# Mutating a helical minibinder against a Bacillus DUF3168 protein

The target is a DUF3168 domain-containing protein from Bacillus, possibly a single domain of it: MRDLHKEIKQALENNQELVQLLGGKRIGRLFFDGDKKSPYITFSEVNNQDGDFVDDEVYTSVLLYQIDIWSKKPIAMQCKKEVDKVMKSLGFTRFSTADLYEPDTGIHHYGMRYRTKIRLYEGE

The starting design is a 68-residue minibinder: MTQQEFNDAHWEARIELARVSGKPIEAHRLSLEALAYVKQNGNTREAYEEGIRFLRRKVEEARRRAAQ

Backbone model:
Amino acid sequence: MRDLHKEIKQALENNQELVQLLGGKRIGRLFFDGDKKSPYITFSEVNNQDGDFVDDEVYTSVLLYQIDIWSKKPIAMQCKKEVDKVMKSLGFTRFSTADLYEPDTGIHHYGMRYRTKIRLYEGE
Amino acid sequence: MTQQEFNDAHWEARIELARVSGKPIEAHRLSLEALAYVKQNGNTREAYEEGIRFLRRKVEEARRRAAQ
């Protein structure tokens, strides 16, 4: 079973435009451990499910990741664009979005779901 | 409940909870709690159903608070 936790985190952190928008490498898996005054991103594996089978053996996995952008600043479009670039470069396709807002804190929340299929066996 | 049904229900329940409560940060935390539960219990159909029931209960609690 494979995941892409490190690949996603590294690719997001290596996008200079995104890092500038966030004010640093403000990206965490599941939650972000720093202060919440500047924008930040959390990402989560929703599931890792069996894909294609050959003779009752699974040989691909479908990975579903959720990317959440949290910001008091109205930078959603810019951040979404850069996240899309990163996730597309890793082979993901976006299939859901949601825009939400928390009045008490003034935090905008932009959720996105991405899916990709990966092979579990390479042609060795 | 199938895994695809769970994925859709989990997304929808998180969004509904955030909108009704006005607390998307807490909705996110609760959605992760449901997700952890499902994974800890082997991603079975029964675990999916229980995880969604948990989130839907939270949505209903939030609806009741909003009506007061």

All structures and binding outcomes here are computed, not measured.

The binder lays its first two helices across the target's β-strands. On helix 1, Asn7 and His10 hydrogen-bond to target Arg113, Trp11 lies against the sheet, and Arg14 pairs with target Asp68. Helix 2 runs from Pro24 and Ile25, near target Trp70 and Glu102, to Lys39, which pairs with target Glu45. Each variant is built on the template, the best design so far.

## 1. Asn7Gly/Ala18Val/Arg19Val

On helix 1, Asn7 hydrogen-bonds to target Asn47 and Arg113, while Ala18 and Arg19 touch target Leu100. In this variant, predicted recognition of the target is far poorer. No reliable pose emerges. Glycine removes a polar side chain and all three mutations may weaken the helix, but their effects cannot be separated.

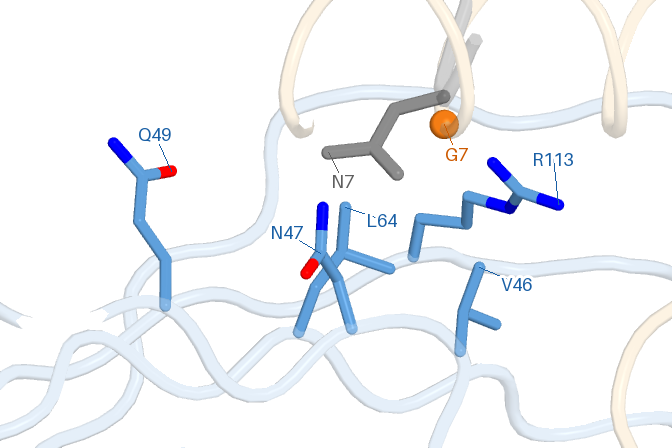
Asn7Gly near target Asn47 and Arg113, with the old side chain gray, the new one orange and target residues blue. The close-ups each come from a single predicted structure, whose polar contacts are dashed; some don't hold up in repeat predictions, and the text doesn't count them.

## 2. Arg14Lys/Gly22Pro/Pro24Arg

Binder Arg14 bonds to target Asp68 and His109, loop residue Gly22 grazes target Tyr101 to Pro103, and Pro24 rests on target Leu100 to Glu102 and His109. The variant loses much of its predicted affinity. Its placement is uncertain, perhaps because proline distorts the loop or arginine crowds position 24.

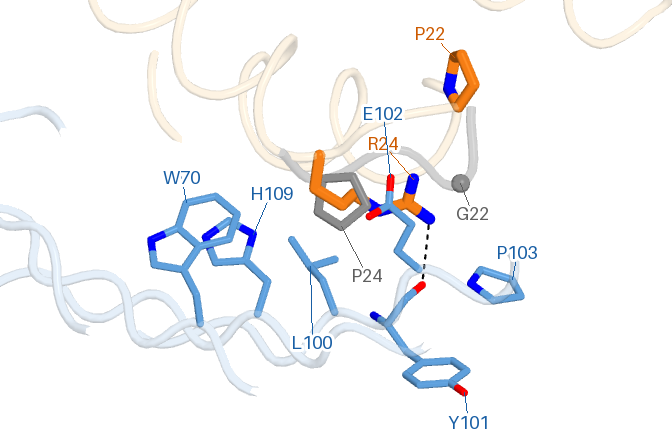
Pro24Arg and Gly22Pro beside target Leu100, Tyr101, Glu102 and Pro103.

## 3. Ile25Met/Leu32Arg/Leu35Tyr

Along helix 2, Ile25 contacts target Trp70 and Glu102, Leu32 meets target Leu30, and Leu35 meets target Val46. Compared with the template, this binder shows a large loss of predicted affinity. Met25 touches target Trp70 and Ile107, and Tyr35 bonds to the Val46 backbone, but Arg32 only skims Leu30. Binder His28 and Lys39 lose their bonds to target Leu30 and Glu45, suggesting a less snug helix.

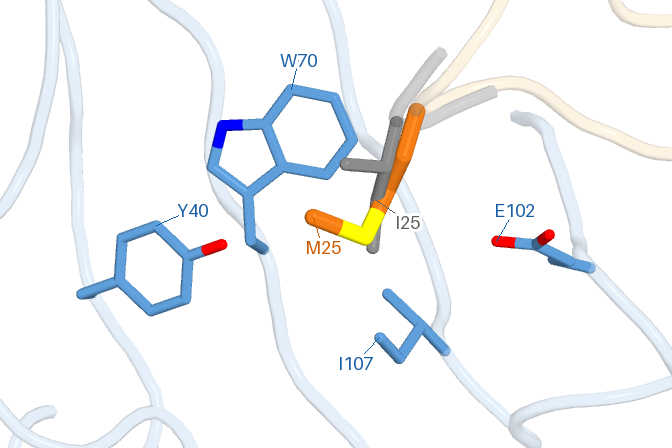
Ile25Met among target Trp70, Glu102 and Ile107.

## 4. Gln3Glu/Arg14Glu/Ile25Arg

Binder Gln3 lies against target Asn47 and Gln49, Arg14 pairs with target Asp68, and Ile25 covers target Trp70. Modelled binding strength seems far lower than for the template. The complex has no dependable pose. Repulsion between Glu14 and target Asp68 is one plausible contributor.

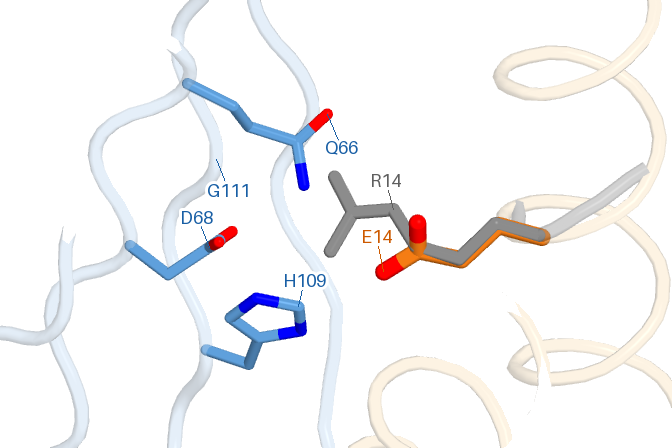
Arg14Glu, overlaid on the template pose, near target Asp68 and His109.

## 5. Asn43Arg

Asn43, in the loop after helix 2, has no lasting contact with the target. In the Asn43Arg variant, predicted recognition is better. Arg43 forms a salt bridge with target Glu45 and a hydrogen bond to target Asn47, which binder Tyr48 now also engages, although Lys39 loses its bond to the Glu45 backbone. The longer, positive side chain probably reaches a polar patch that asparagine cannot. This variant becomes the template.

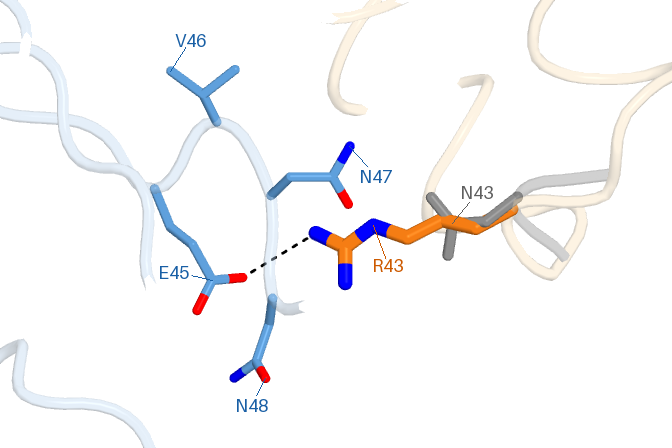
Asn43Arg beside target Glu45 and Asn47.

## 6. His28Ser

His28, on helix 2, leans on target Trp70. The His28Ser variant loses predicted affinity. Serine still touches Trp70, but probably covers less of the indole than a histidine ring does.

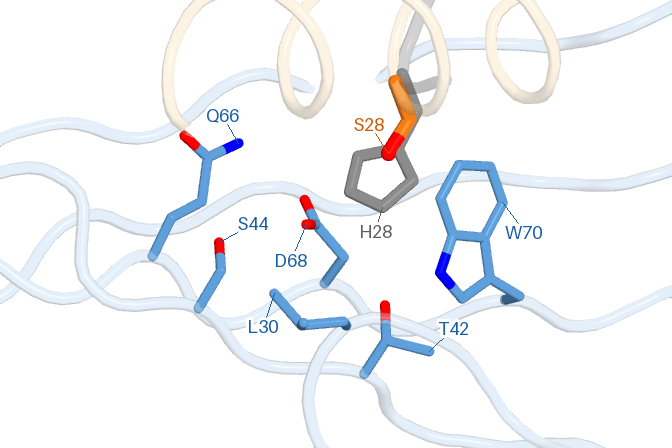
His28Ser near target Leu30, Asp68 and Trp70.

## 7. Ile25Arg

Binder Ile25 sits against target Trp70 and Glu102. Relative to the template, the binder carrying Ile25Arg shows a large loss of computed affinity. No convincing pose is found, despite the nearby acid. The likely reading is that this template's local geometry accommodates arginine poorly.

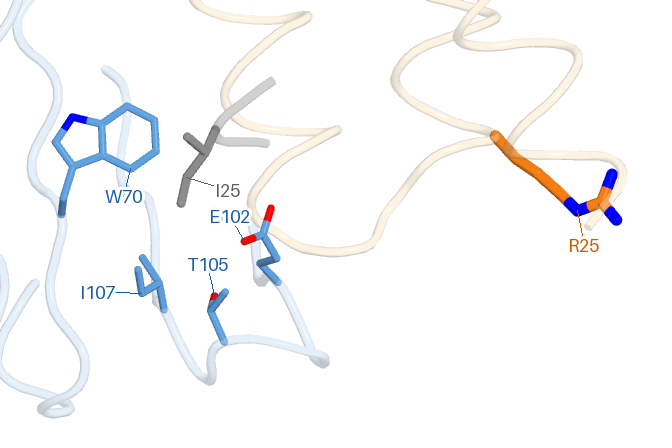
Ile25Arg, overlaid on the template pose, near target Trp70 and Glu102.

## 8. Arg14Asp/Lys23Arg/Ile25Lys

Binder Arg14 pairs with target Asp68, loop residue Lys23 brushes target Glu102, and Ile25 contacts target Trp70. Predicted binding strength seems far below the template's. The binder finds no clear placement. An acid facing Asp68 and altered packing at position 25 could each contribute.

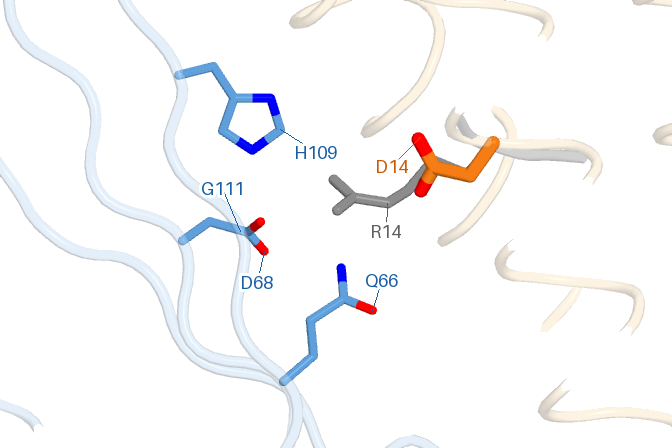
Arg14Asp, overlaid on the template pose, near target Gln66 and Asp68.

## 9. Tyr48Trp

Tyr48, on helix 3, hydrogen-bonds to target Asn47. With tryptophan here, modelled recognition is much poorer. Trp48 makes no stable contact, and binder Asn7 and Arg43 also lose their bonds to Asn47. The tyrosine hydroxyl appears to support a shared polar network.

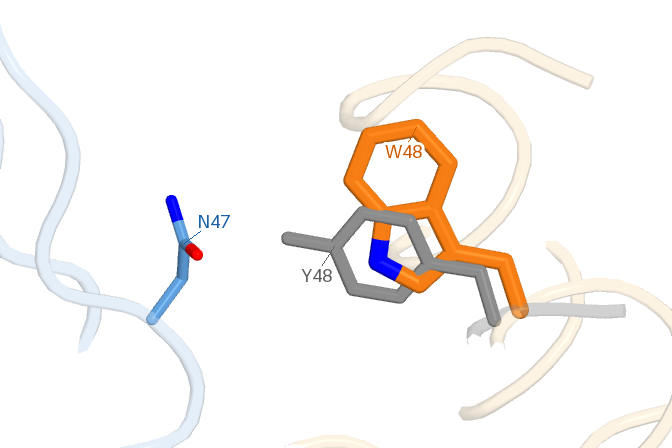
Tyr48Trp beside target Asn47.

## 10. Lys23His

Binder Lys23 makes only glancing contact with target Glu102. The Lys23His variant is predicted to lose affinity. His23 hydrogen-bonds to Glu102, but Pro24 slips off target Leu100 and Ile25 off Glu102. The new bond may not repay the lost packing.

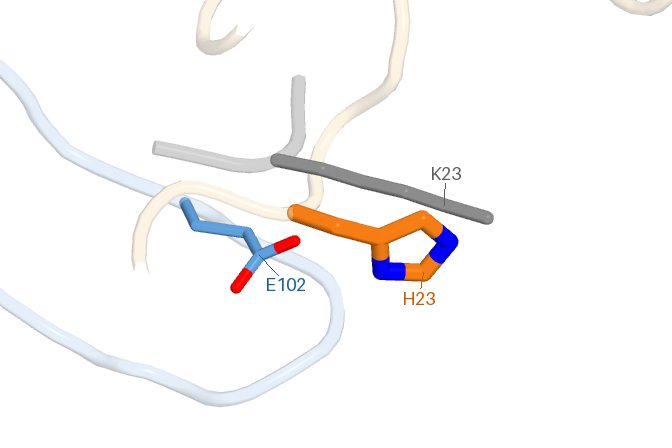
Lys23His beside target Glu102.

## 11. Gln4Asp/His10Trp

On helix 1, Gln4 has no consistent target contact, while His10 hydrogen-bonds to target Arg113. Against the template, this binder shows a steep drop in predicted affinity. Its pose is unresolved. A bulky indole beside Arg113 is the likelier cause, though neither mutation is tested alone.

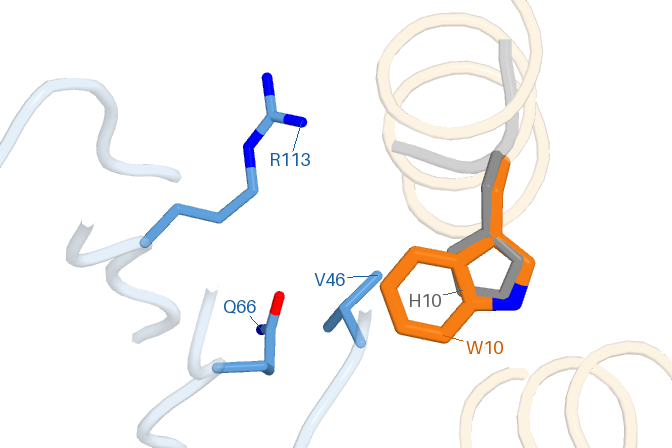
His10Trp among target Val46, Gln66 and Arg113.

## 12. Pro24Met/Ile25Tyr

At the start of helix 2, Pro24 contacts target Leu100 to Glu102 and His109, and Ile25 contacts target Trp70 and Glu102. Computed binding strength seems higher than for the template. Met24 now reaches Trp70, while Tyr25 nestles among target Phe31, Lys36, Tyr40 and Trp70 and bonds to the target Phe32 backbone. Broader coverage of this aromatic patch plausibly explains the gain. Both mutations are carried forward.

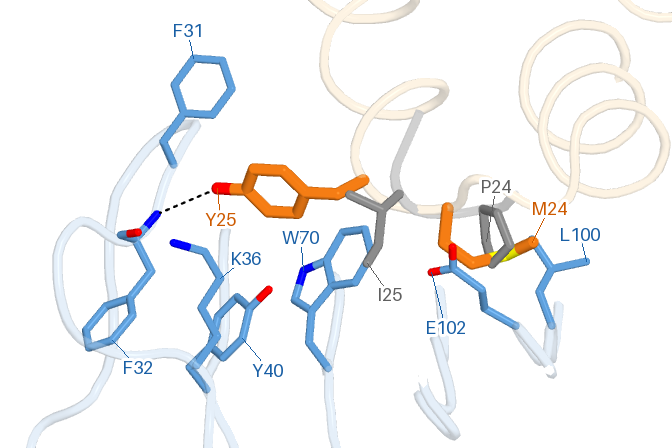
Pro24Met/Ile25Tyr among target Phe31, Tyr40, Trp70 and Leu100.

## 13. Phe6Trp/Arg29Gln

Phe6, on helix 1, grazes target Asn47, and Arg29, on helix 2, rests on target Phe31. Predicted recognition is far poorer in this variant. Both new residues make only faint contact. Binder Tyr25 and His28 leave Phe31, and Arg43 loses its salt bridge to target Glu45, suggesting a disturbance across the interface.

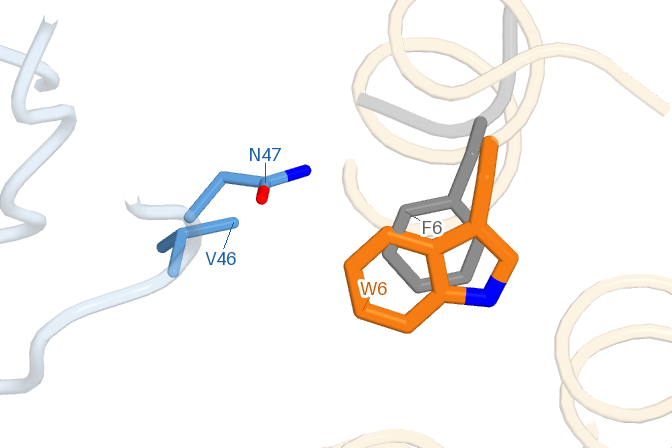
Phe6Trp beside target Val46 and Asn47.

## 14. Gln3His/Met24Val/Tyr25Arg

Binder Gln3 hydrogen-bonds to target Gln49, Met24 spans target Trp70 and Leu100, and Tyr25 occupies the aromatic patch. The variant gains predicted affinity and becomes the template.

His3 rests on Gln49, and Val24 adds contact with target Tyr101. Arg25 lies along target Trp70 and Ile107 and forms a salt bridge with target Glu102, which also bonds to the backbone of Val24 and Arg25. Binder Arg14 loses its salt bridge to target Asp68.

An acid suits the free backbone amides at a helix start. Since arginine at 25 fares badly beside Pro24 in variant 7, it may depend on Val24, which has the amide hydrogen that proline lacks. No variant isolates this effect.

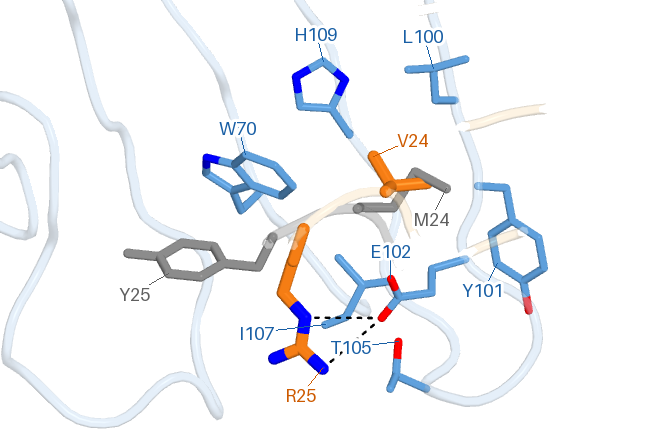
Met24Val/Tyr25Arg among target Trp70, Glu102 and Ile107.

## 15. His3Glu/Trp11Phe

Binder His3 touches target Gln49, and Trp11 covers target Gln66, Ser96 to Ala98, Gly111 and Arg113. Compared with the template, this binder shows a large loss of modelled affinity. Glu3 still meets Gln49, but Phe11 no longer reaches Gln66 or Gly111. The smaller ring probably underfills the site, although the new charge at position 3 may also matter.

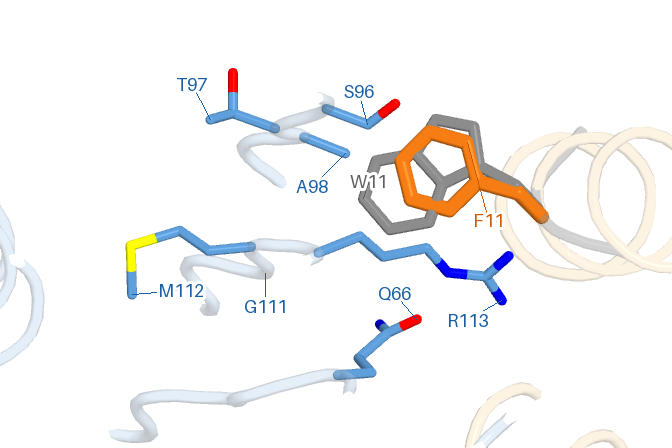
Trp11Phe over target Gln66, Ala98, Gly111 and Arg113.

## 16. Phe6His/Arg25Lys/Tyr48Leu

Binder Phe6 skims target Val46 and Asn47, Arg25 pairs with target Glu102, and Tyr48 bonds to Asn47. Predicted binding strength seems much lower than for the template. No trustworthy pose results. Leucine cannot supply the tyrosine's hydrogen bond, and lysine lacks arginine's flat guanidinium group, so several losses may combine.

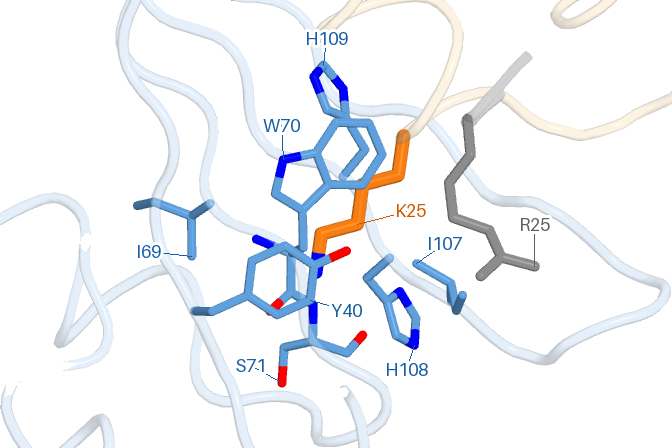
Arg25Lys, overlaid on the template pose, near target Trp70 and Ile107.

## 17. His3Tyr/Arg14Trp/Ala18Gly

On helix 1, His3 contacts target Gln49, Arg14 bonds to target His109, and Ala18 brushes target Leu100. Predicted recognition is essentially intact, and the template stays unchanged. Tyr3 keeps the Gln49 contact, Trp14 lies against target Gln66 and His109, and Gly18 falls out of contact. Aromatic packing may offset the lost hydrogen bond, so a positive charge at position 14 seems dispensable here.

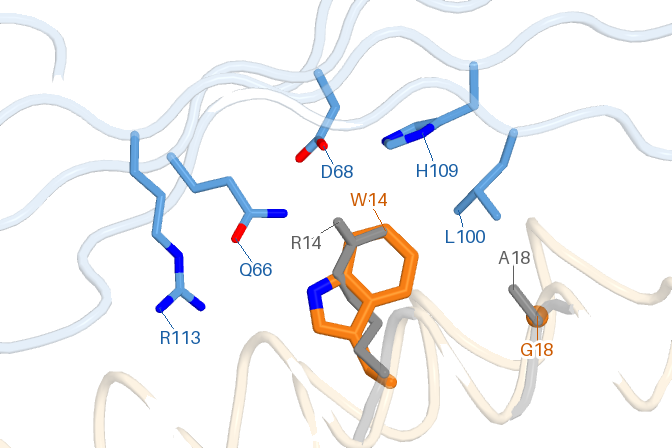
Arg14Trp/Ala18Gly near target Gln66, Leu100 and His109.

## The final design and what the target favors

The best design is variant 14, which differs from the start by Gln3His/Pro24Val/Ile25Arg/Asn43Arg: MTHQEFNDAHWEARIELARVSGKVREAHRLSLEALAYVKQNGRTREAYEEGIRFLRRKVEEARRRAAQ

It is predicted to bind far better than the starting design, and its interface is modelled with confidence.

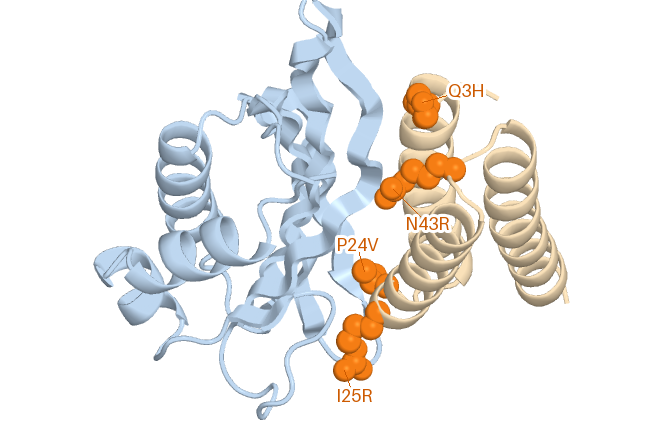
The final complex, with the target pale blue, the binder pale orange and side chains that differ from the start as orange spheres.

The predictions favor a polar network around target Glu45 and Asn47, supplied by binder Asn7, Lys39, Arg43 and Tyr48. Single mutations support a long, positive side chain at 43 and tyrosine over tryptophan at 48. Across the sheet, the predictions favor the large Trp11 ring beside a hydrogen-bonding His10, though that evidence comes from combined mutations.

Near target Trp70 and Glu102, histidine is preferred to serine at binder position 28, and lysine to histidine at 23. Positions 24 and 25 are best chosen together: methionine with tyrosine covers the aromatic patch, while valine with arginine engages Glu102 in the best design.

Changes to avoid include arginine at 25 in the Pro24 setting and anything that breaks the target Asn47 network. Less certainly, the predictions also disfavor acids at position 14 facing target Asp68, and replacing the helix 2 leucines that cover target Leu30 and Val46.